User: The target is the UPF0502 protein Bcep18194_B0081 from Burkholderia lata.

Target sequence: MNTTPDTPTPRALRELTPLEARIVGVLVEKQHTVPDTYPLSLNALTAGCNQKTARAPVMSVSEDEVTTALDGLKHLSLVMEGSSSRVPRFEHNVNRVLGIPSQAIALLTILLLRGPQTAAELRLNSARLHGFADISSVEAFLDELAARAQPLVVRLPRAPGARENRWMHLMCGEVNLADFASADAGGADSVPPSEFEALKAEQKRLADEVARLNALVLRMASELGIDVDAQGDAS

Starting nanobody, numbered sequentially along the chain: QLQLVESGGGLVQAGGSMRLSCAASGSIINYWMGWHRQAPGKQRELVAAILNDITLYDDSVKGRFTISRDNTKNTVYLQMNSLKVEDTAVYYCARHGRGSSDPKDYWGQGTQVTVSS

Predicted starting complex, target first:
């Protein structure tokens, strides 16, 4: 009888914190995009987490917060610290820990860094990590990630009126519609109809309030004999 | 040809509770199952959804509504607590498509929920 001492029932990786997920994403991204500076120092890793572009949400974390998250990731074996340099340097171990191919890691990374996206957006935004031939191949890797015993991604339900399903990672646990519904709503045709109606309602409420306040100001000025037509000159 | 049949709707006082059921004529495993609602004059909106053990809620119902499923009965439930007049709507059950090879959404006929003050 074959006995392998490591009979892998895939273990549930505990939920990552948002910062832990960001760190993993940054390490994968920088491995591919700036290989001359990889593995990353703490300073470079923190800067990568706080980037204002290619990140949703934009974060403002300290090196102390990143150090704490790195300790958690090292306990999960997702990150390794090198000791051969004068300063500590960090590299990811996603391939080994998750047992997924580099193409799938590229897609997971973009979801970790930027939040929910369509397969078309994932193809575009992952281009610096892997060049996918077409959207069908992106969907094939996403389907494999979703079909695992412990899924790493999920296809979100399509809102009424949306043209494409968005995908999201499951590394930080349960997906919440409110937490992710508007994270990448800047995509041209991806705003859910209910979210659009909520924004329209808030815009109307604010416009009505401005109109009400303006009418009140004009009425008060009229009763006091003040001419408000020269508004810029009086301030 | 999948059929979804909602039940459990009706009239309830504000602050009350109600449980909706959606019986599916086919498999719900590995599909997003959703409860949507449509108030008069408004667009249909997603209220809650479930995929196996993963749940999604709209902010307006989070903490008050709970979606669940019974795989042995191919049935999805929506437990609605602390109901408000604003929850008055027709509630629809849906099984959502899952990619280009299985793209079709299936909808039930809807069940009316009316919350009186």
């Amino acid at each position: 009888m074959n006995t392998t001492p490591d009979t892998p029932t895939p273990r549930a990786l505990r939920e990552l914190t948002p910062l832990e997920a960001r760190i993993v994403g940054v390490l994968v991204e920088k491995q591919h995009t700036v290989p001359d500076t990889y593995p990353l120092s703490l300073n470079a890793l923190t800067a990568g987490c706080n980037q204002k572009t290619a990140r949703a949400p934009v974060m403002s974390v300290s090196e102390d917060e990143v150090t704490t998250a790195l300790d958690g990731l090292k306990h999960l074996s997702l990150v390794m610290e090198g000791s051969s340099s004068r300063v500590p340097r960090f590299e990811h171990n996603v391939n080994r820990v998750l047992g997924i191919p580099s193409q799938a890691i590229a897609l997971l990374t973009i979801l970790l860094l930027r939040g929910p996206q369509t397969a078309a957006e994932l193809r575009l935004n992952s281009a610096r990590l892997h060049g996918f031939a077409d959207i069908s191949s992106v969907e094939a890797f996403l389907d494999e990630l979703a079909a695992r015993a412990q899924p790493l991604v999920v296809r979100l339900p399509r809102a009424p009126g949306a043209r494409e399903n968005r995908w999201m990672h499951l590394m930080c646990g349960e997906v919440n519609l409110a937490d992710f519904a508007s994270a990448d709503a800047g995509g041209a045709d991806s705003v859910p109809p209910s979210e659009f109606e909520a924004l329209k309602a808030e815009q109307k409420r604010l416009a009505d309030e401005v109109a009400r306040l303006n009418a009140l100001v004009l009425r008060m000025a009229s009763e006091l004999g003040i001419d408000v037509d020269a508004q810029g000159d009086a301030s | 040809q999948l059929q979804l049949v909602e039940s459990g709707g009706g009239l309830v006082q504000a602050g009350g509770s109600m449980r909706l059921s959606c019986a599916a004529s086919g498999s719900i495993i590995n599909y997003w199952m959703g409860w949507h609602r449509q108030a008069p004059g408004k667009q249909r909106e997603l209220v809650a959804a479930i995929l196996n053990d993963i749940t999604l809620y709209d902010d307006s119902v989070k903490g008050r509504f709970t979606i669940s499923r019974d795989n042995t009965k191919n049935t999805v439930y929506l437990q609605m607590n602390s109901l408000k007049v604003e929850d008055t709507a027709v509630y629809y059950c849906a099984r959502h498509g899952r990619g280009s090879s299985d793209p079709k959404d299936y909808w039930g006929q809807g069940t009316q929920v009316t919350v009186s003050s």

Reply: All structures and binding effects here are model predictions, so experiments might show something different.

User: What does D105Y in the binder's CDR3 do?

Reply: Predicted binding is about unchanged. The starting design has no reliable placement on the target, so its Asp105 has no contacts to compare. The new tyrosine hydrogen-bonds to the backbone of target Arg158 and lies against that residue and Pro160. An aromatic ring suits the flat surfaces of arginine and proline, but this is not enough for a gain, and the starting design remains the parent.

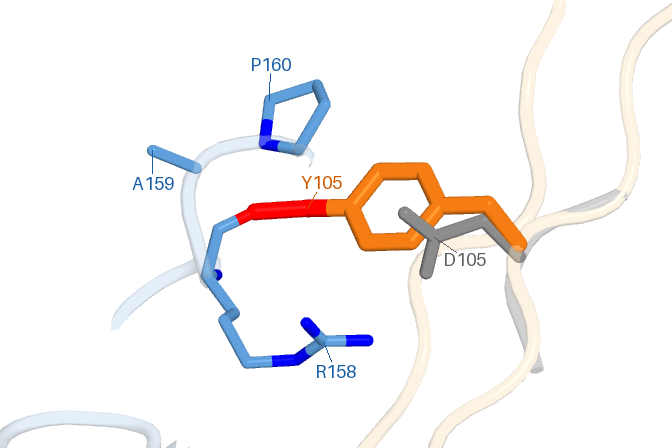
D105Y beside target Arg158, Ala159 and Pro160, with the old binder overlaid on the new pose, the old side chain gray, the new one orange and target residues blue. Dashes in these pictures mark polar contacts in a single prediction; a bond that most other predictions lack is treated as absent in the text.

User: What about H96Y, in the same loop?

Reply: This variant is predicted to bind more weakly and is dropped. Tyrosine offers a larger ring than histidine, but neither version docks convincingly, so contacts cannot explain the loss.

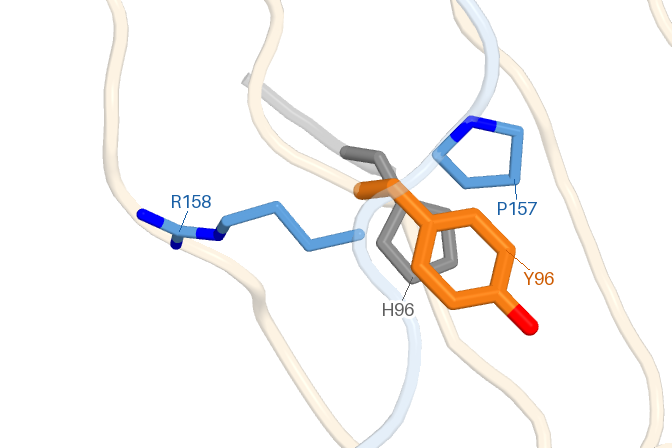
H96Y with target Pro157 and Arg158.

User: And Y57L in CDR2?

Reply: The predicted effect is negative, so the binder keeps Tyr57. Leucine gives up the aromatic ring and its hydroxyl, and the binding geometry stays uncertain.

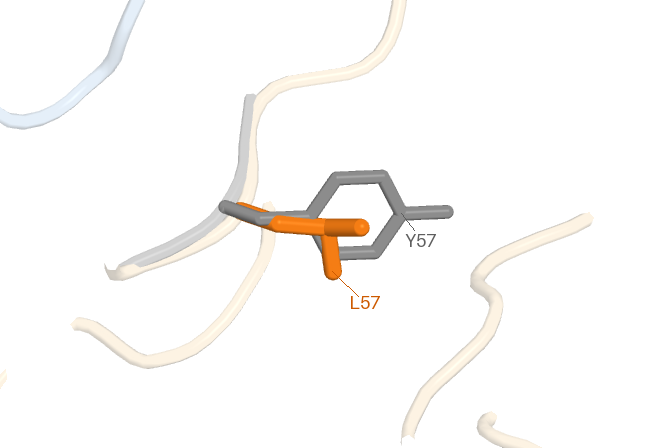
Y57L with the old binder overlaid on the new pose and no target residue near enough to draw.

User: How does L56I in CDR2 fare together with R98S in CDR3?

Reply: The prediction hardly moves, and neither mutation is kept. One shifts a hydrophobic branch closer to the backbone and the other removes a positive charge, without giving the binder a well-defined position.

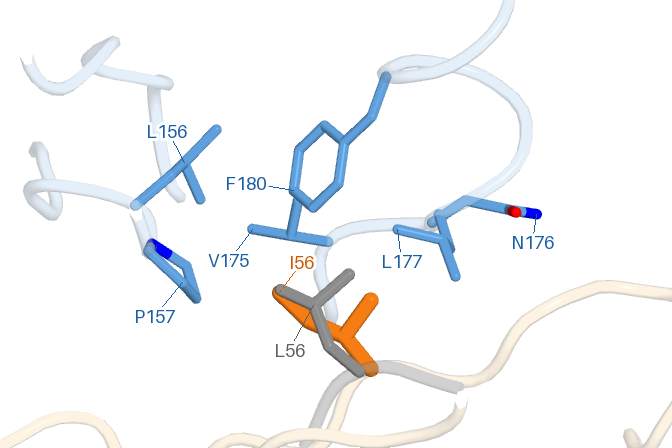
L56I among target Leu156, Pro157, Val175, Asn176, Leu177 and Phe180.

User: What happens with T55N in CDR2 and P103G in CDR3?

Reply: The predicted effect is neutral, and the parent stays. Asparagine keeps position 55 polar, while glycine should loosen a backbone that proline restrains. No dependable contacts emerge for either.

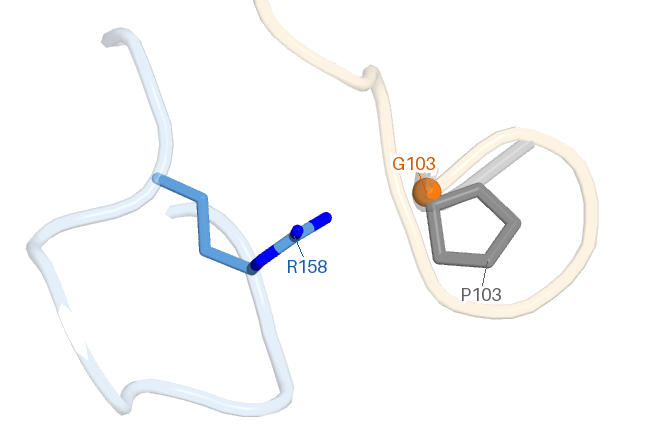
P103G near target Arg158, with the old binder superposed on the new pose.

User: Suppose L56Y is paired with G99E in CDR3.

Reply: Weaker binding is predicted, and the pair is discarded. It adds a bulky ring to CDR2 and an acid to CDR3, but the docking is too uncertain to implicate either.

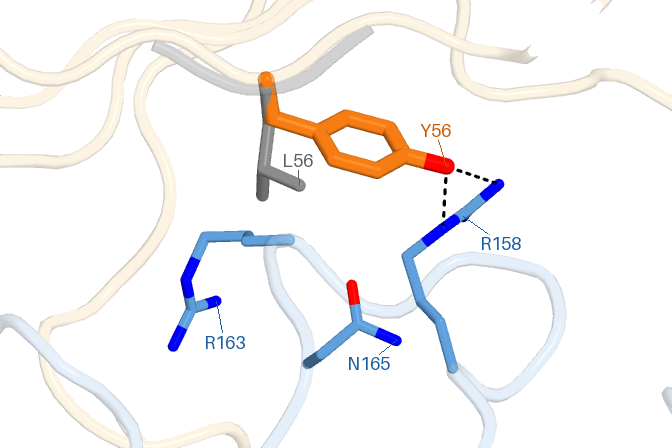
L56Y with target Arg158, Arg163 and Asn165, the old binder overlaid on the new pose.

User: What about W32Y in CDR1 with L56V?

Reply: The predicted effect is negative, so neither carries forward. Both side chains shrink, which might cost hydrophobic surface, though there is no trustworthy pose to support that inference.

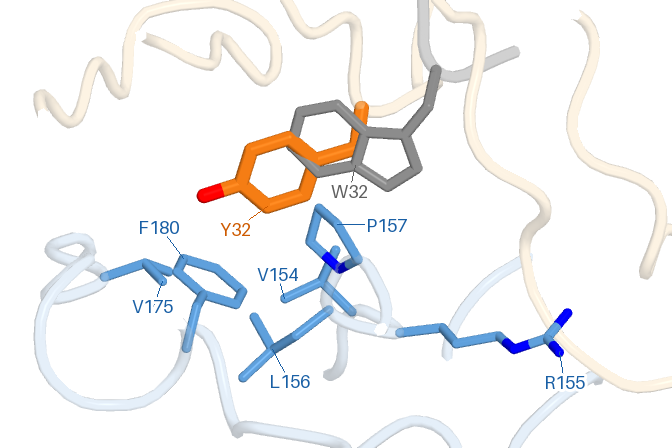
W32Y with target Val154, Arg155, Leu156, Pro157, Val175 and Phe180.

User: And W32L with G99Y?

Reply: This variant is expected to bind more weakly than the parent and is set aside. CDR1 loses an aromatic side chain and CDR3 gains one in place of a flexible glycine. Where either would meet the target is unresolved.

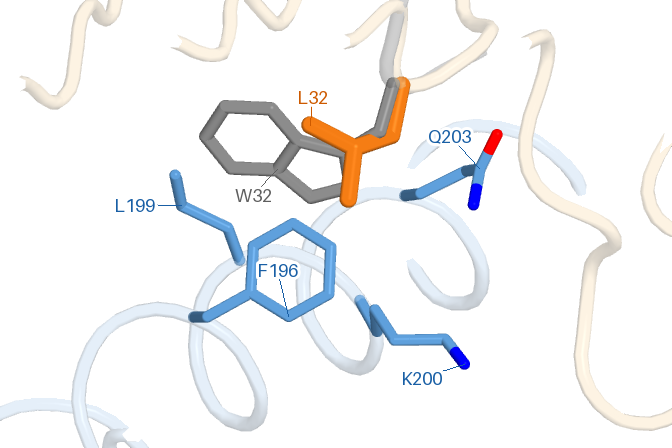
W32L with target Phe196, Leu199, Lys200 and Gln203, the old binder overlaid on the new pose.

User: What do T55H and H96Q do together?

Reply: They leave predicted binding much as it is and are not adopted. Both exchange one polar side chain for another, and the binder still finds no clear orientation.

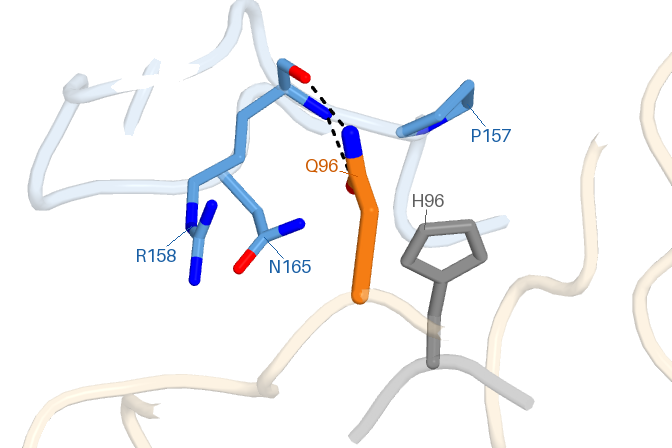
H96Q with target Pro157, Arg158 and Asn165.

User: How about D58F in CDR2 with G99D?

Reply: The pair has a negative predicted effect, so the parent stands. CDR2 trades an acid for a hydrophobic ring while CDR3 gains an acid. No reliable contacts show which change matters.

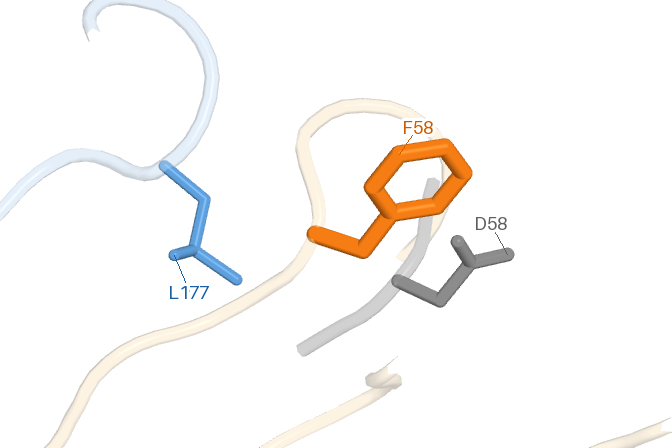
D58F beside target Leu177.

User: What does Y57M do?

Reply: Predicted binding is roughly level with the parent's, and Tyr57 stays. Flexible methionine seems better tolerated at this binder position than branched leucine, for reasons the uncertain docking does not reveal.

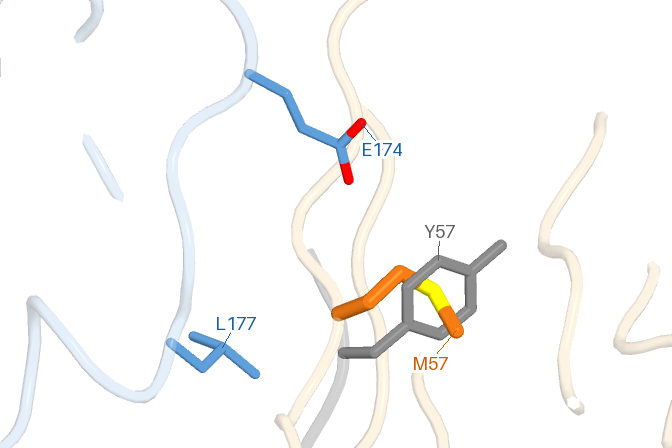
Y57M with target Glu174 and Leu177.

User: And W32I with T55V?

Reply: Binding is predicted to weaken, and both are dropped. Isoleucine replaces the broad indole, and valine removes threonine's hydroxyl while keeping its shape. The complex remains too poorly defined to separate their effects.

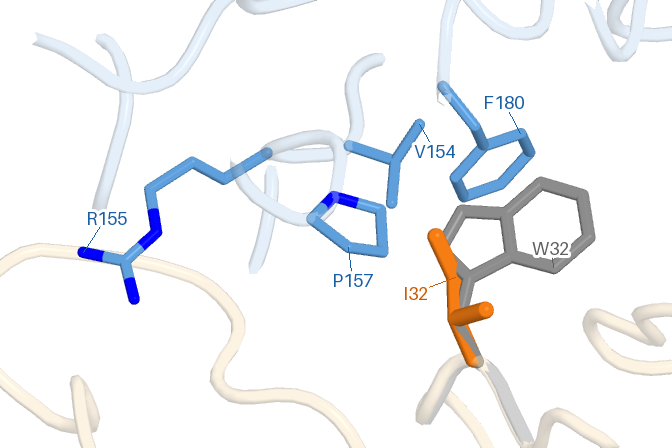
W32I with target Val154, Arg155, Pro157 and Phe180, the old binder superposed on the new pose.

User: What about W32V with G99W?

Reply: The predicted effect is negative, with no settled pose, and the parent is retained. Every variant so far that replaces the binder's Trp32 fares worse. That suggests the tryptophan is useful, although each also carries a second mutation.

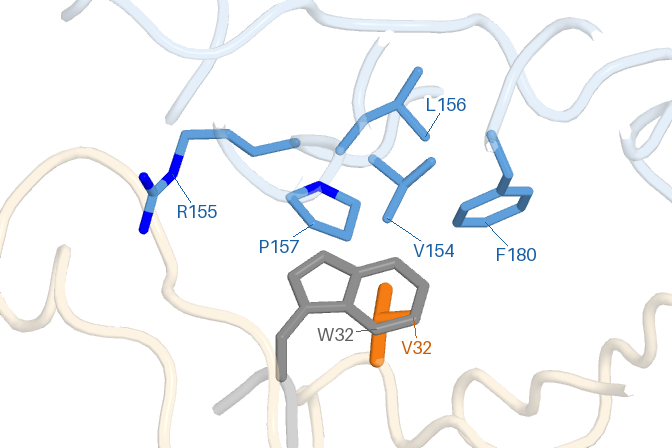
W32V with target Val154, Arg155, Leu156, Pro157 and Phe180.

User: What happens when G99D and D105Y are combined?

Reply: The modelled interface improves, and this variant becomes the parent. Where the starting design has no dependable contacts, binder Tyr105 now hydrogen-bonds to the backbone of target Arg158 and rests against Arg158 and Pro160. Binder Asp99 only grazes target Arg155, Arg158 and Asn165.

D105Y alone makes the same tyrosine contacts without a gain, so Asp99 makes the difference in this background. Its negative charge plausibly complements the two target arginines, or losing glycine may steady the loop. The benefit appears to depend on context, since G99D paired with D58F is unfavorable.

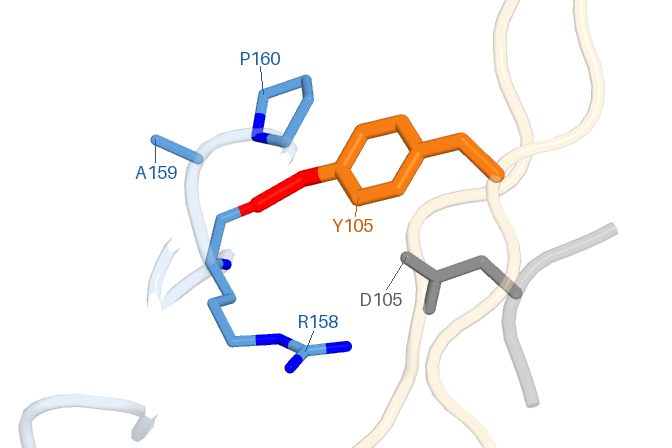
D105Y with target Arg158, Ala159 and Pro160.

User: On this parent, what does W32L do with I54R in CDR2?

Reply: The variant is predicted to bind far more weakly and is rejected. In the parent, binder Trp32 lies against target Val154, Leu156 and Pro157 and hydrogen-bonds to the backbone of Arg155. Binder Ile54 touches target Val154 and Leu170. With both mutations, the binder no longer has a reliable placement.

Leucine can supply neither the indole's breadth nor its hydrogen bond, and arginine brings a charge to a hydrophobic patch. Either could explain the loss, and both may contribute.

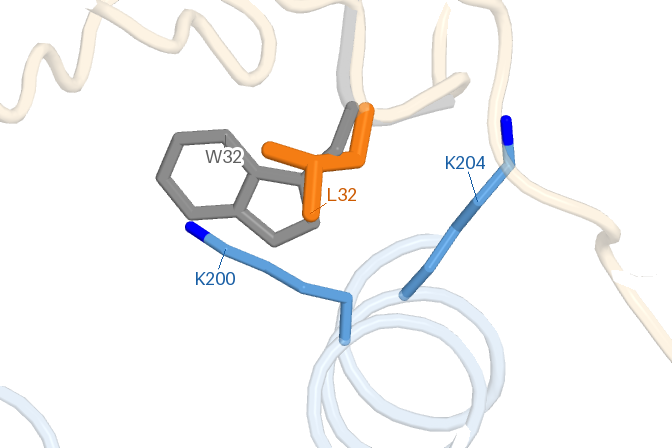
W32L with target Lys200 and Lys204, the old binder overlaid on the new pose.

User: How about L56V with S100N in CDR3?

Reply: Much tighter binding is predicted, and both mutations pass into the new parent. Binder Leu56 contacts target Pro157, Val175 and Leu177. The smaller valine keeps the latter two and exchanges Pro157 for Phe180, which lies in a helix with Leu177. Binder Ser100 has no consistent partner, whereas Asn100 hydrogen-bonds to target Arg158 and to the backbone of Arg163.

Elsewhere, binder Trp32 and framework Leu46 gain contact with target Phe180, and binder Asp58 meets target Leu177. A backbone hydrogen bond between binder Tyr57 and that leucine is lost. Valine may let the helix settle closer, while asparagine's amide may reach partners that serine cannot. Neither earns the credit alone, particularly as L56V also appears in the unfavorable pairing with W32Y.

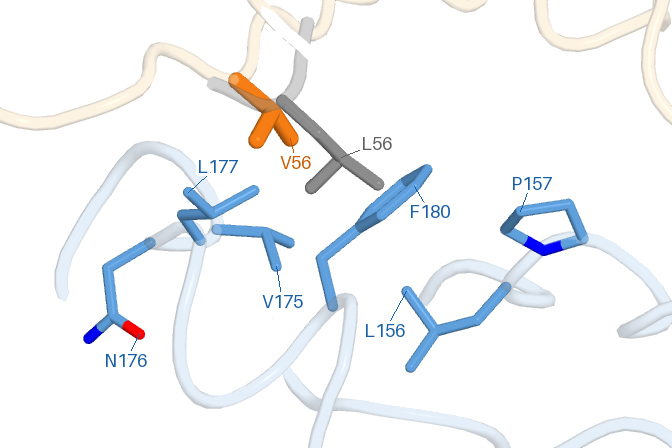
L56V among target Leu156, Pro157, Val175, Asn176, Leu177 and Phe180.

User: What does H96Y do in this background?

Reply: Here the predicted effect is positive, and Tyr96 joins the parent. Histidine and tyrosine both sit against target Pro157 and Phe180, so no new partner explains the gain. The larger ring may cover those nonpolar surfaces more fully. The same mutation is unfavorable in the starting design, which suggests that it helps only once the surrounding interface holds it in place.

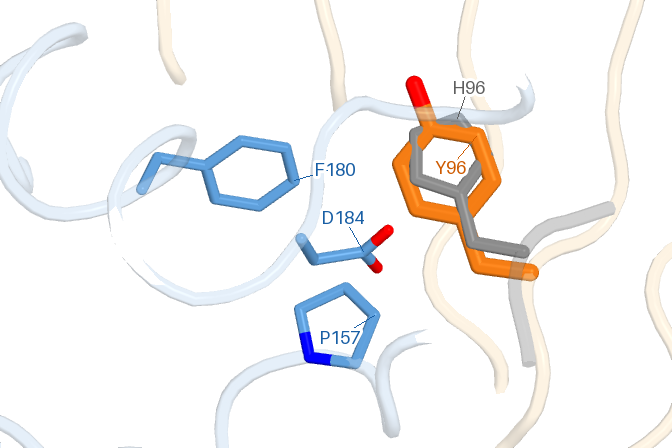
H96Y with target Pro157, Phe180 and Asp184, the old binder superposed on the new pose.

User: And Y96L together with P103Y?

Reply: The modelled interface deteriorates sharply, so the parent keeps Tyr96 and Pro103. Binder Leu96 still touches target Pro157 and Phe180. Binder Tyr103 retains proline's contact with target Arg158 and adds contact and a hydrogen bond with Asp189. Binder Asn100 also reaches target Pro193 and hydrogen-bonds to Ser194.

Against these additions, binder Trp32 loses target Leu156, binder Ile54 loses target Leu170, and the parent's salt bridge from binder Asp99 to target Arg155 disappears. Removing the aromatic ring at 96 or the backbone restraint at 103 may disturb the central fit. The new contacts apparently do not make up for that.

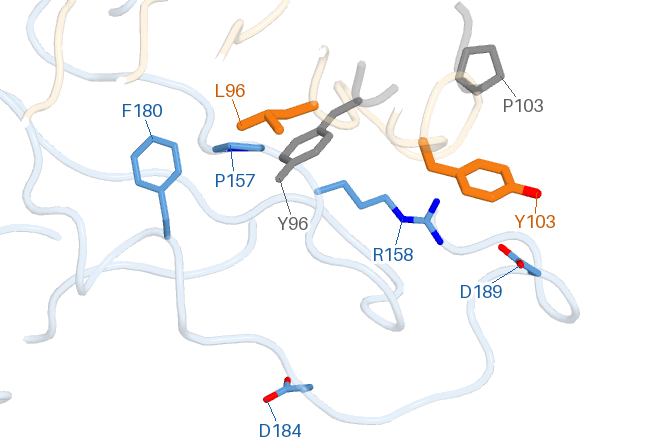
Y96L and P103Y with target Pro157, Arg158, Phe180, Asp184 and Asp189.

User: What about V56F?

Reply: This variant is predicted to bind much more weakly, and valine stays. Binder Val56 nestles against target Val175, Leu177 and Phe180. With phenylalanine the pose shifts, and the ring instead meets target Leu170, Gly173, Glu174 and Val175. Binder Trp32 gains target Leu177 but loses Leu156 and Phe180, and binder Leu46 also loses Phe180. Binder Gln1 picks up contact and a hydrogen bond with target Asp233.

As a single mutation, this ties the loss to position 56. The ring is probably too large for the space beside the helix, so it disrupts its neighbors' contacts even though it is hydrophobic.

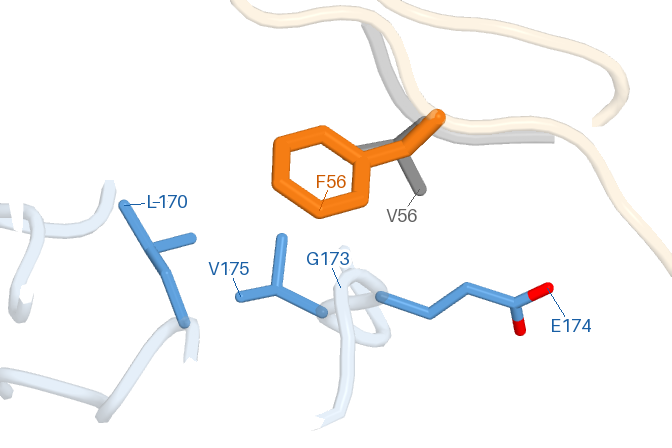
V56F with target Leu170, Gly173, Glu174 and Val175, the old binder overlaid on the new pose.

User: Which design comes out best overall?

Reply: It is the parent carrying L56V, H96Y, G99D, S100N and D105Y. It is predicted to bind far more tightly than the starting nanobody, and its interface is modelled with confidence.

Final sequence: QLQLVESGGGLVQAGGSMRLSCAASGSIINYWMGWHRQAPGKQRELVAAILNDITVYDDSVKGRFTISRDNTKNTVYLQMNSLKVEDTAVYYCARYGRDNSDPKYYWGQGTQVTVSS

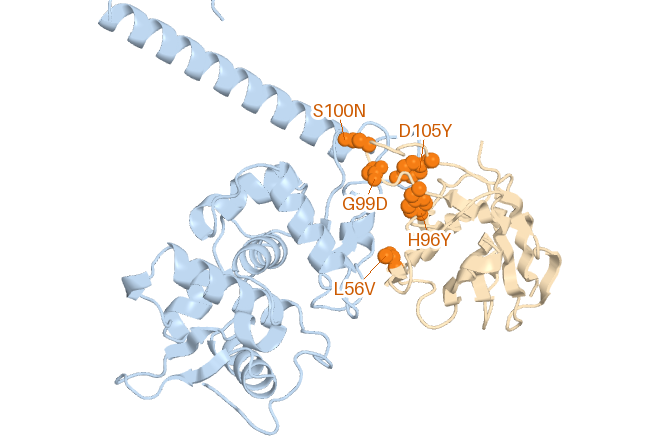
The whole final complex, with the target pale blue, the binder pale orange and the side chains that differ from the start as orange spheres.

User: What does this target want from a binder?

Reply: The predictions favor a closely fitted hydrophobic surface against the target's 154–157 segment and its Leu170, Val175, Leu177 and Phe180. On the binder, that means tryptophan at 32, which also hydrogen-bonds to the target backbone, a nonpolar isoleucine at 54, a compact valine at 56 and, once the pose is established, tyrosine at 96. Binder Leu46 and Ala49 help surround target Phe180.

Beside that patch, they favor a polar CDR3 matched to the target's arginine-rich stretch. An acid at binder position 99 pairs with target Arg155, an amide at 100 bonds to Arg158 and the Arg163 backbone, and tyrosine at 105 covers Arg158 and Pro160. Binder Gly97 and Pro103 also engage Arg158, through a backbone hydrogen bond and packing respectively. Binder Thr55 and Lys62 give target Glu174 a hydrogen bond and a salt bridge, though no variant isolates their value.

The predictions most clearly disfavor a bulky ring at 56. With less certainty, because the mutations come in pairs, they argue against replacing Trp32, putting a positive charge at 54, or combining leucine at 96 with tyrosine at 103. They favor preserving the central fit over adding contacts at its edges.